Reading an antibody interface, one replacement at a time

Our target is a putative bacterial pterin-4-alpha-carbinolamine dehydratase, and its sequence is: MNTTDLVTKSCTPCQGGIPPMACEIAETYLGNVPGWELQDNATKLKRKFQFENFMGAMAFAQKVGILCETEGHHPDICFGWGYCKIVFQTHKINGLHENDFIMAAKVNEISDQ

The starting binder is an antibody Fv, heavy chain (HC) and light chain (LC), each numbered sequentially: VH: QVQLVQSGAEVKKPGSSVKVSCKASGGSLSFNYLSWVRQAPGQGLEWMGWIFSFFGKTNYAQKFQGRVIITADESSNTAYMELNSLKSEDTAVYYCAKSSDSTVKVDGKTKNQIRYIWGQGTMVTVSS VL: DIVLTQTPLSLPVSLGDQASISCRSSQSLLNDEGVNLLHWYLQKPGQSPKLLIYKASDRISGVPDRFSGSGSGTDFTLKISRVEAEDLGVYFCSQTYNIDSRTFGAGTKLELK

Modelled complex:
């Protein structure tokens, strides 16, 4: 499947026991999610969003949380005054999966709309 | 790129009302304050109020309390400012403005930066 | 309301001059997060205000480095190291410390002698 169509995909259940995405493949996917960065040897996908104050960060975190619950793939979300940080990882494989990049693309769509 | 595009100029009589629209593209209205600010000819900037549409919350400057209504339609990504009981001193250019998250590269690293984006302005003339 | 007092109100210059504009706040704009919620705009004739400096000193991407902002608490300064013709117009300071009553300075007109 083409990485440029990420935002249109739905997350699929991840089977345990498969290897996490290789770093070279993760770098390819990263090109389709502007503003995100790889962390911890390409095992996590992170982006920090900026807001004017606490209210904007909280509103964004809530919208992202609802999206992630609907898709069944959940990040760590940390927010405070002026920021919301979102970290995706697929815990069953202790690394990255296509789902992480699908969700990052959808979060970008929330920010851009 | 976030853009704010406002409705066209209006000529109004004293005692009437005006409703100015502000359509956002390239960025959501939901997660930021959207303010209305006016500028009378040759004068400074005067903040009128804001809306935070995600929570359905508004706040108005005391001067405009009771005369201004700020609303938003999230489905069309459009905000509105209605000013009632117009007087000749309400003749001004009316702006919408919002903050927006922006990601820029500095020395090959990604940095986040807030920007304030302003609409092009709407001239409202109140005359007999 | 927080009153912002700009000085001077009119600043005649020759091209190449250094220019300095002051904004004094009736109360501190430094919040509990250590952020000065004072911003600088330039408005050219017939145009909308354009943000130059965010949070007292953060130059916006695309703004020339001859612009610098400084100050904290109640006293803030915008400097232009070498004025160019494109810098002419009216400069405003603005505060967002009180999000429920945002205010602007009266403006400083930068104009040729």
């Amino acid at each position: 499947m083409n990485t440029t169509d990420l935002v249109t995909k739905s997350c699929t259940p991840c089977q345990g026991g498969i290897p996490p995405m290789a770093c070279e493949i993760a770098e390819t996917y990263l090109g389709n999610v502007p503003g995100w960065e790889l962390q911890d040897n390409a095992t996590k996908l992170k982006r920090k969003f900026q807001f004017e104050n606490f209210m904007g960060a909280m509103a964004f975190a809530q919208k992202v949380g609802i999206l992630c619950e609907t898709e069944g793939h959940h990040p760590d979300i940390c927010f405070g005054w002026g920021y919301c940080k979102i970290v995706f990882q697929t815990h069953k494989i202790n690394g990255l999966h296509e789902n992480d990049f699908i969700m990052a693309a959808k979060v970008n769509e929330i920010s851009d709309q | 790129q976030v853009q704010l595009v406002q409705s066209g100029a209006e000529v109004k009589k004293p005692g009437s009302s005006v409703k100015v629209s502000c359509k956002a593209s390239g960025g959501s209205l939901s997660f930021n304050y959207l303010s209305w600010v006016r500028q009378a000819p040759g004068q400074g900037l005067e903040w009128m109020g804001w809306i935070f549409s995600f929570f359905g919350k508004t706040n108005y400057a005391q001067k405009f309390q009771g005369r201004v209504i700020i609303t938003a339609d999230e489905s069309s990504n459009t905000a509105y400012m209605e000013l009632n009981s117009l007087k000749s001193e309400d003749t001004a250019v009316y702006y919408c403005a919002k903050s927006s998250d922006s990601t820029v590269k500095v020395d090959g690293k990604t940095k986040n930066q807030i920007r304030y984006i302003w609409g092009q302005g709407t001239m409202v003339t109140v005359s007999s | 309301d927080i009153v912002l007092t700009q000085t001077p109100l009119s600043l005649p210059v020759s091209l190449g001059d250094q220019a300095s504009i002051s904004c004094r706040s009736s109360q501190s704009l430094l919040n509990d997060e250590g952020v000065n919620l004072l911003h600088w705009y330039l408005q050219k004739p017939g145009q909308s205000p354009k943000l130059l400096i965010y949070k007292a000193s953060d130059r916006i991407s695309g703004v020339p480095d001859r612009f610098s902002g400084s100050g904290s608490g109640t006293d803030f300064t915008l400097k232009i190291s070498r004025v160019e013709a494109e810098d002419l117009g009216v400069y405003f300071c603005s505060q967002t410390y009180n999000i429920d009553s945002r205010t602007f300075g009266a403006g400083t007109k930068l104009e040729l002698k």

Every structure and binding effect here is a computed estimate, not a measurement, and would need testing at the bench.

1. The first step is HC S28K + HC Y33E + LC L37N. Predicted affinity goes down, so the starting design stays the baseline. Before the change, S28 hydrogen-bonds the target's Q113, Y33 bonds N53 and packs on N53 and M55, and LC L37 packs on W81. The model gives no dependable placement for the new side chains, so their contacts can't be read. Plausibly, charged and polar groups replace packing that the site needs.

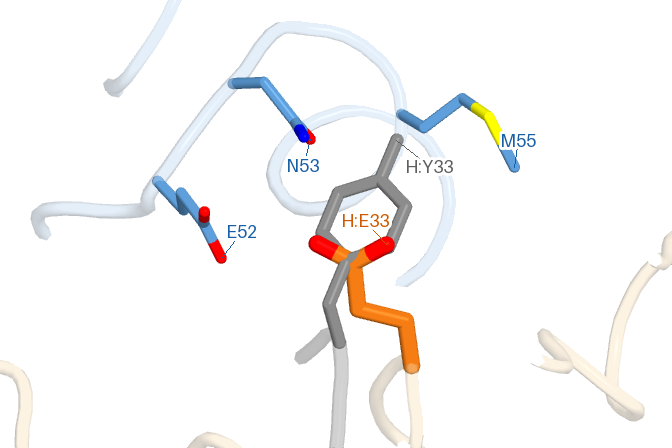
HC Y33E near the target's E52, N53 and M55, with the old side chain in gray, the new one in orange and the target in blue. These views use one predicted model apiece and draw its polar contacts as dashes; only those that persist from model to model count as bonds in the text.

2. Next comes HC Y116N, alone. Placed in the baseline, it is predicted to shift binding unfavorably, and the baseline holds. Y116 bonds and packs against the target's E52; N116 has no lasting contact. Nearby, HC N112 picks up R47 and HC I114 reaches E52, but HC F31 loses F60 and I110. Asparagine is smaller and has no ring, which probably explains the lost packing.

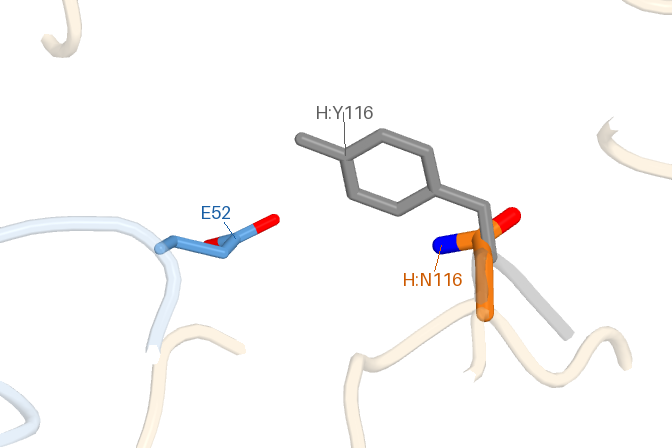
HC Y116N beside the target's E52.

3. This step is HC F55Y. In this variant, recognition of the target is predicted to be better, and Y55 joins the baseline. F55 sits in CDR-H2 and packs on the target's M55, M58 and A59. Y55 keeps all three and adds a hydrogen bond to Q62. The likely gain is a polar hydroxyl on a ring that still packs.

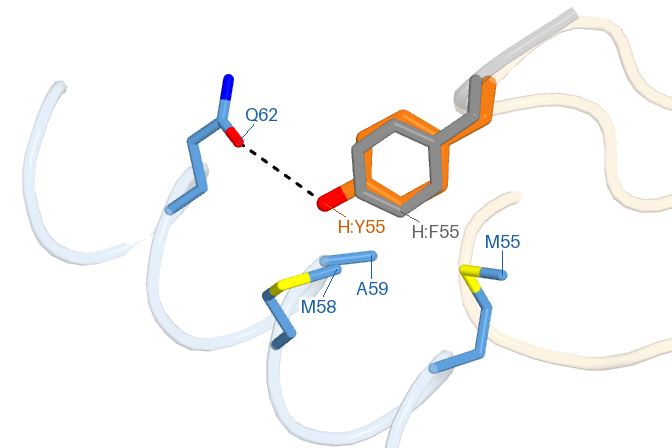
HC F55Y with the target's M55, M58, A59 and Q62.

4. Now HC Y33S + HC I114N + LC L37I. The predicted affinity flag is down, and steeply; the baseline is unchanged. S33 bonds the target's E52 but gives up N53 and M55. N114 still packs on Q50 and F51 and adds a bond to the backbone of Q50, while LC I37 still packs on W81. The clearest loss is the tyrosine ring, which small serine can't replace, though three replacements arrive together.

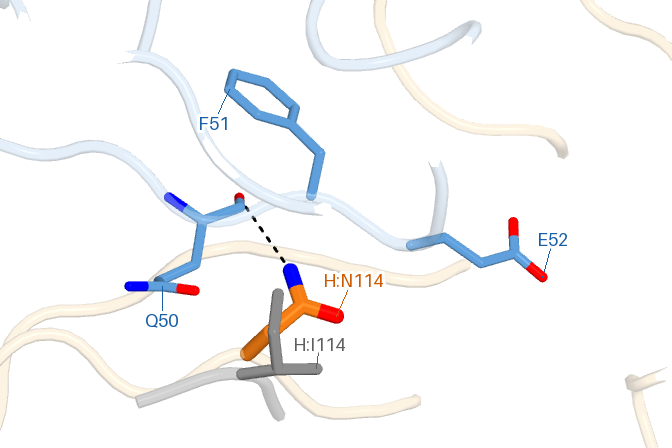
HC I114N with the target's Q50, F51 and E52.

5. Here we have HC F31L + HC Y116Q + LC R102K. Together in the baseline, they are predicted to shift binding unfavorably, and none is kept. L31 holds the target's A59 and K63 but drops F60 and I110. Q116 loses its steady hold on E52, and LC K102 only grazes E52, where R102 makes a salt bridge. Less aromatic surface may be part of the cause; the step can't divide the blame.

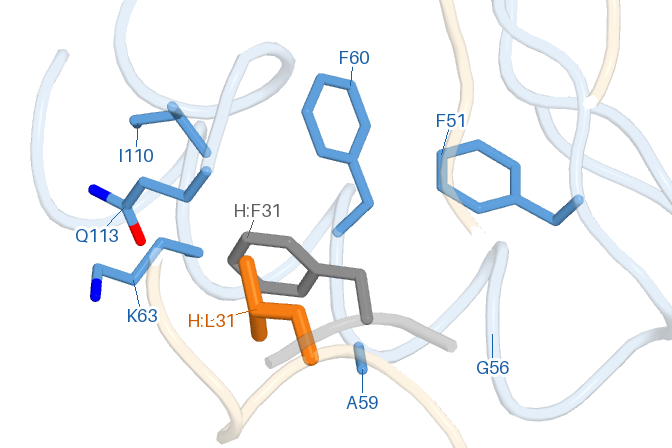
HC F31L among target residues including F51, A59, F60, K63 and I110.

6. The light chain takes this step: LC E33D + LC L37N + LC Y54A. Recognition in this variant is predicted to be poorer, so the baseline stays. D33 still packs on the target's W81, but N37 merely touches it, and A54 loses a faint contact with E52. LC V35 moves onto W81, without rescuing the result. Polar asparagine is probably a weaker partner for tryptophan than leucine, but no replacement is isolated.

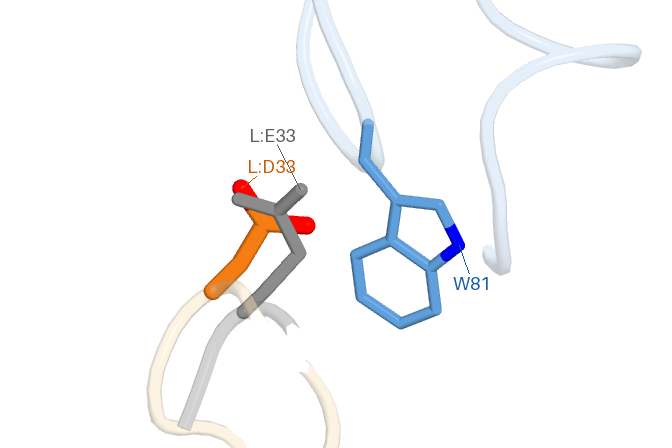
LC E33D beside the target's W81.

7. Next, HC I114L + HC Y116F + LC V35I. The predicted affinity flag is up, and all three enter the baseline. L114 keeps the target's Q50 and F51 and adds E52. F116 gives up the tyrosine's hydrogen bond to E52 but still packs there. LC I35 now packs on W81, which V35 only brushed. Fuller greasy packing is a reasonable explanation, shared among the three.

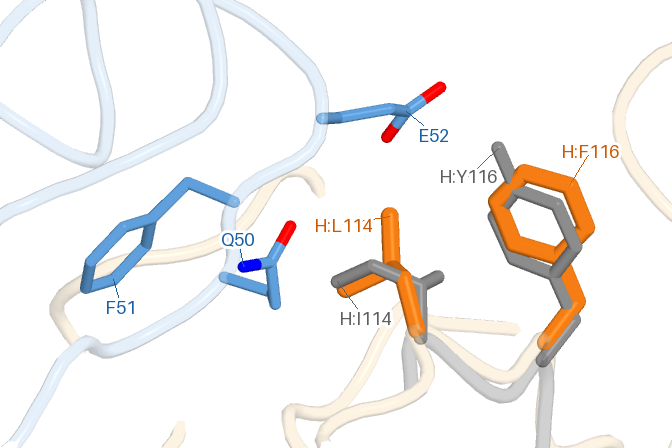
HC I114L + HC Y116F with the target's Q50, F51 and E52.

8. This step is HC Y33D + HC F52L. In the baseline, the pair is predicted to shift binding unfavorably by a wide margin, and it is dropped. D33 keeps the bond to the target's N53 but loses the packing, and its negative charge lies close to E52. L52 holds M55 but lets go of G56 and A59. Repulsion between like charges probably contributes, alongside the smaller side chain at 52.

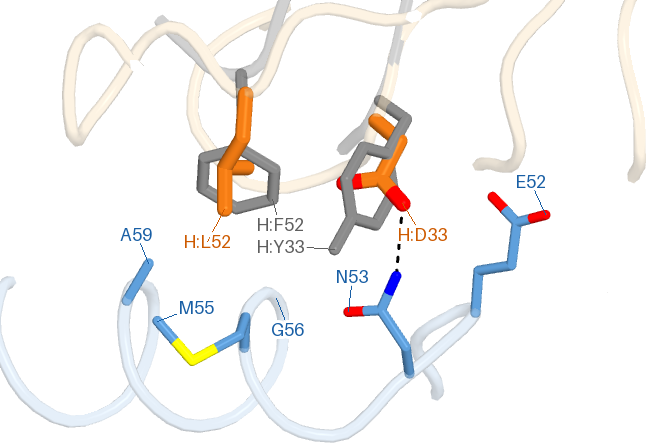
HC Y33D + HC F52L with target residues including E52, N53, M55 and A59.

9. One replacement now, HC G26E. Recognition of the target is predicted to be poorer, and G26 stays. This glycine, at the edge of CDR-H1, barely meets the target's D112, and E26 makes no steady contact at all. An acidic side chain beside an acidic target residue is a likely problem.

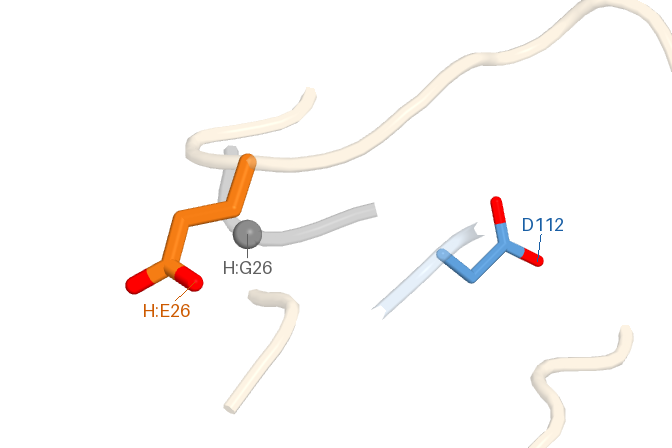
HC G26E near the target's D112.

10. Then HC G26T + HC L114R + LC E33V. The predicted affinity flag is down, and the baseline stands. T26 has no steady contact. R114 bonds the backbone of the target's Q50 and packs on F51, but loses its packing on Q50 and E52. LC V33 still packs on W81. Elsewhere, HC D101 loses its salt bridge with R47. Swapping a greasy side chain for a charged one at 114 may hurt, but it isn't tested alone.

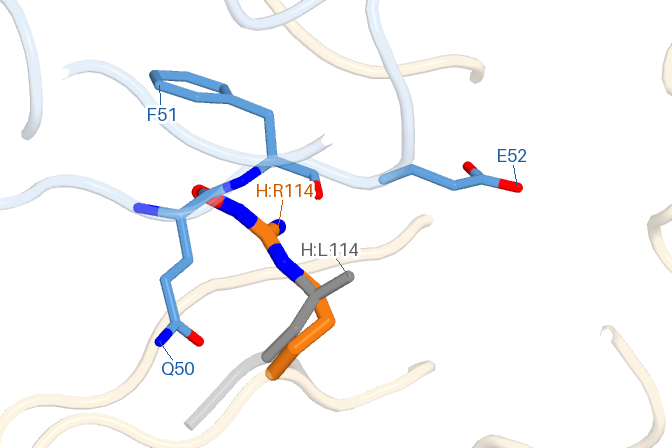
HC L114R with the target's Q50, F51 and E52.

11. This step is HC S28T + HC Y55F + HC F116Y, the last two restoring starting residues. In the baseline, the trio is predicted to shift binding unfavorably, so it goes no further. T28 loses the backbone pairing with the target's S111, though its side chain bonds the backbone of Q113. F55 keeps its packing but loses Q62. Y116 regains its bond to E52. The lost hydroxyl at 55 may matter, but the contacts don't settle which replacement costs most.

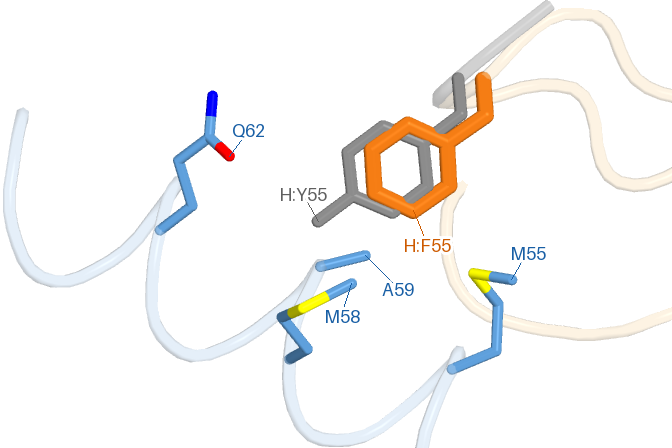
HC Y55F with the target's M55, M58, A59 and Q62.

12. Now HC D101S, alone. Recognition in this variant is predicted to be poorer, and D101 stays. D101 forms a salt bridge with the target's R47, packs on F49 and bonds the backbone of Q50. S101 keeps that last bond and packs on Q50, but loses R47 and F49. Serine's small size may explain the lost packing on F49.

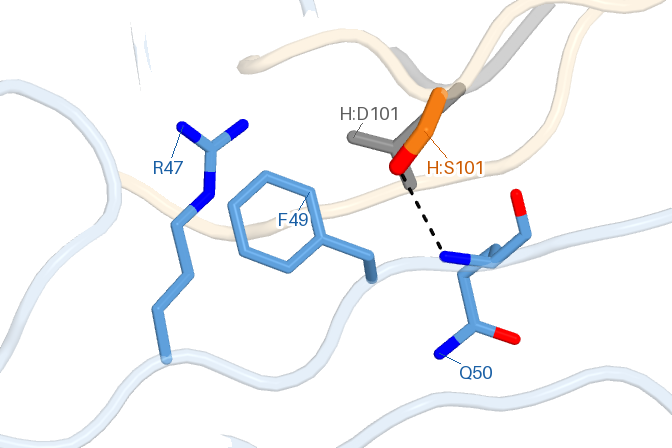
HC D101S with the target's R47, F49 and Q50.

13. Position 101 returns in HC D101T + HC T103V. The predicted affinity flag is up, and both enter the baseline. T101 loses the salt bridge with the target's R47, yet keeps F49 and the bond to the backbone of Q50. V103 packs on G35, as HC T110 now does, and HC N112 bonds R47 and the backbone of G35. Threonine's extra methyl over serine may help hold F49; the pair shares the credit.

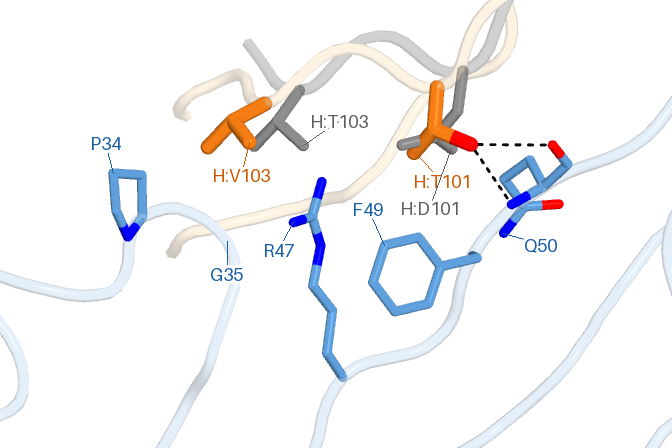
HC D101T + HC T103V with the target's P34, G35, R47, F49 and Q50.

14. Next, HC S28L + HC F31M + LC I99F. Together in the baseline, they are predicted to shift binding unfavorably, and all are dropped. L28 packs on the target's I110 but loses S111 and Q113. M31 keeps only K63 of the four residues F31 covers. LC F99 packs on E52, just as I99 does. HC K98 gains a salt bridge with D112, without turning the result around. Losing the ring at 31 is a plausible part of the cost.

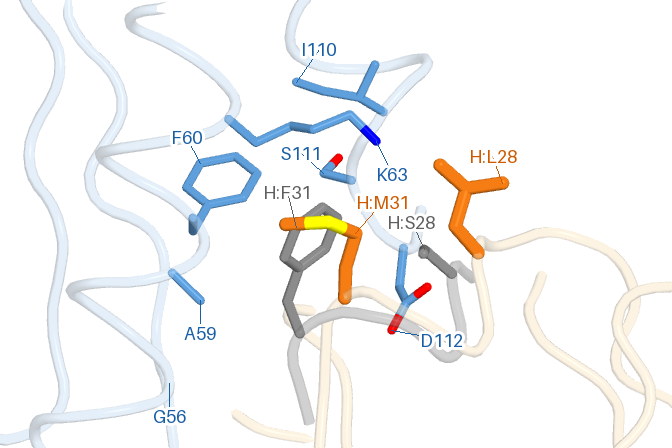
HC F31M + HC S28L with target residues including A59, F60, K63, I110 and D112.

15. This step is HC F31L + HC F54L + HC T101A. Recognition of the target is predicted to be far poorer, and the baseline remains. L31 loses the target's I110. L54 keeps A59 but loses Q62 and K63. A101 only brushes Q50, giving up both F49 and the hydrogen bond. All three side chains shrink, so lost contact area is the likely theme, with no way to rank them.

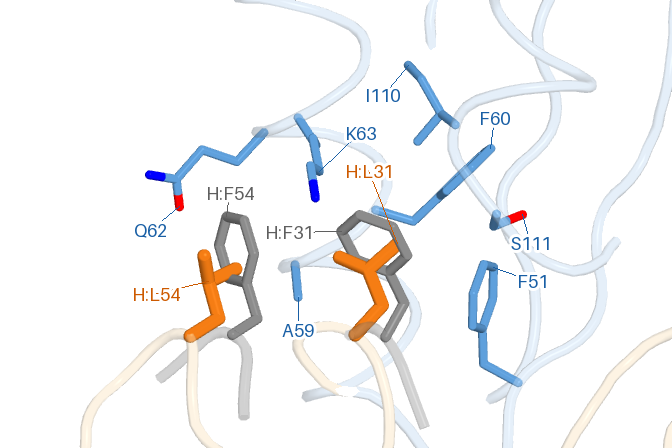
HC F31L + HC F54L with target residues including A59, F60, Q62, K63 and I110.

16. Then HC Y33F + HC F116M. The predicted affinity flag is down, and neither is kept. F33 still packs on the target's N53 and M55 but loses the bond to N53. M116 has no steady contact with E52. The missing hydroxyl at 33 and the missing ring at 116 are both candidates, and this step can't separate them.

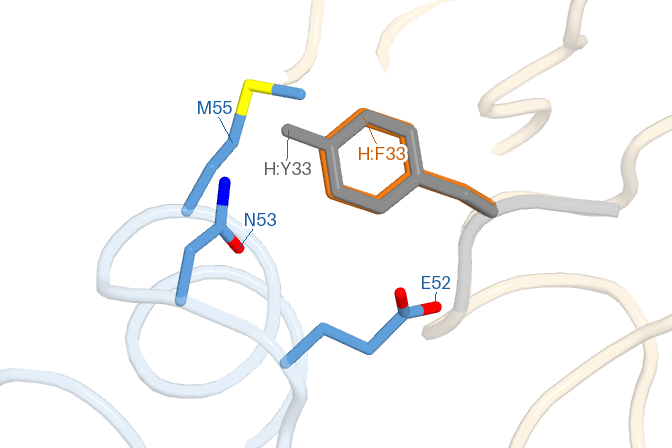
HC Y33F with the target's E52, N53 and M55.

17. Finally, HC N112S, alone. In the baseline, it is predicted to shift binding unfavorably, so N112 stays. N112 bonds R47 and the backbone of the target's G35, and packs on R47 and K48. S112 bonds R47 and the backbone of K48, but loses G35 and the packing. HC T101 also lets go of F49. Serine is probably too short to cover the same ground.

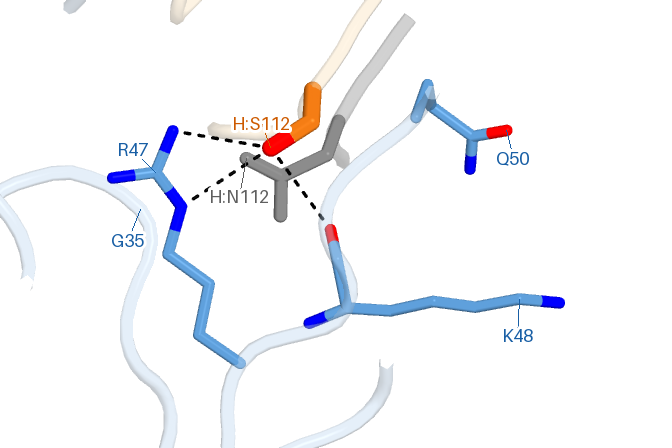
HC N112S with the target's G35, R47, K48 and Q50.

The overall best is therefore the baseline from step 13, carrying HC F55Y, D101T, T103V, I114L and F116 (from Y116), plus LC V35I. It is predicted to bind far better than the start: VH: QVQLVQSGAEVKKPGSSVKVSCKASGGSLSFNYLSWVRQAPGQGLEWMGWIFSFYGKTNYAQKFQGRVIITADESSNTAYMELNSLKSEDTAVYYCAKSSTSVVKVDGKTKNQLRFIWGQGTMVTVSS VL: DIVLTQTPLSLPVSLGDQASISCRSSQSLLNDEGINLLHWYLQKPGQSPKLLIYKASDRISGVPDRFSGSGSGTDFTLKISRVEAEDLGVYFCSQTYNIDSRTFGAGTKLELK

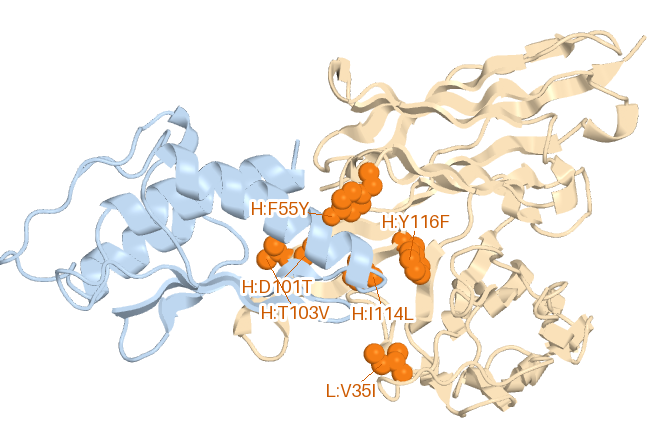
The whole final complex, target pale blue and binder pale orange, with side chains that differ from the start as orange spheres.

What does this target want from a binder? The predictions favor aromatic side chains from HC 31, 52, 54 and 55 over its helix around M55, A59 and K63. Tyrosine looks best at 55, although its bond to Q62 comes and goes between models. At HC 33, keep tyrosine: serine, aspartate, glutamate and phenylalanine all sit in losing steps, though never alone.

Along the strand, HC 101 wants a side chain that holds both F49 and the backbone of Q50. Threonine does so, while serine and alanine lose F49. Asparagine suits HC 112. Near E52, the predictions favor leucine at HC 114, an aromatic ring at HC 116 and arginine at LC 102. Against W81, they lean toward greasy side chains at LC 35 and 37, on evidence from combined steps.

What to avoid is acid near E52 or D112, and small or polar stand-ins where a ring does the packing.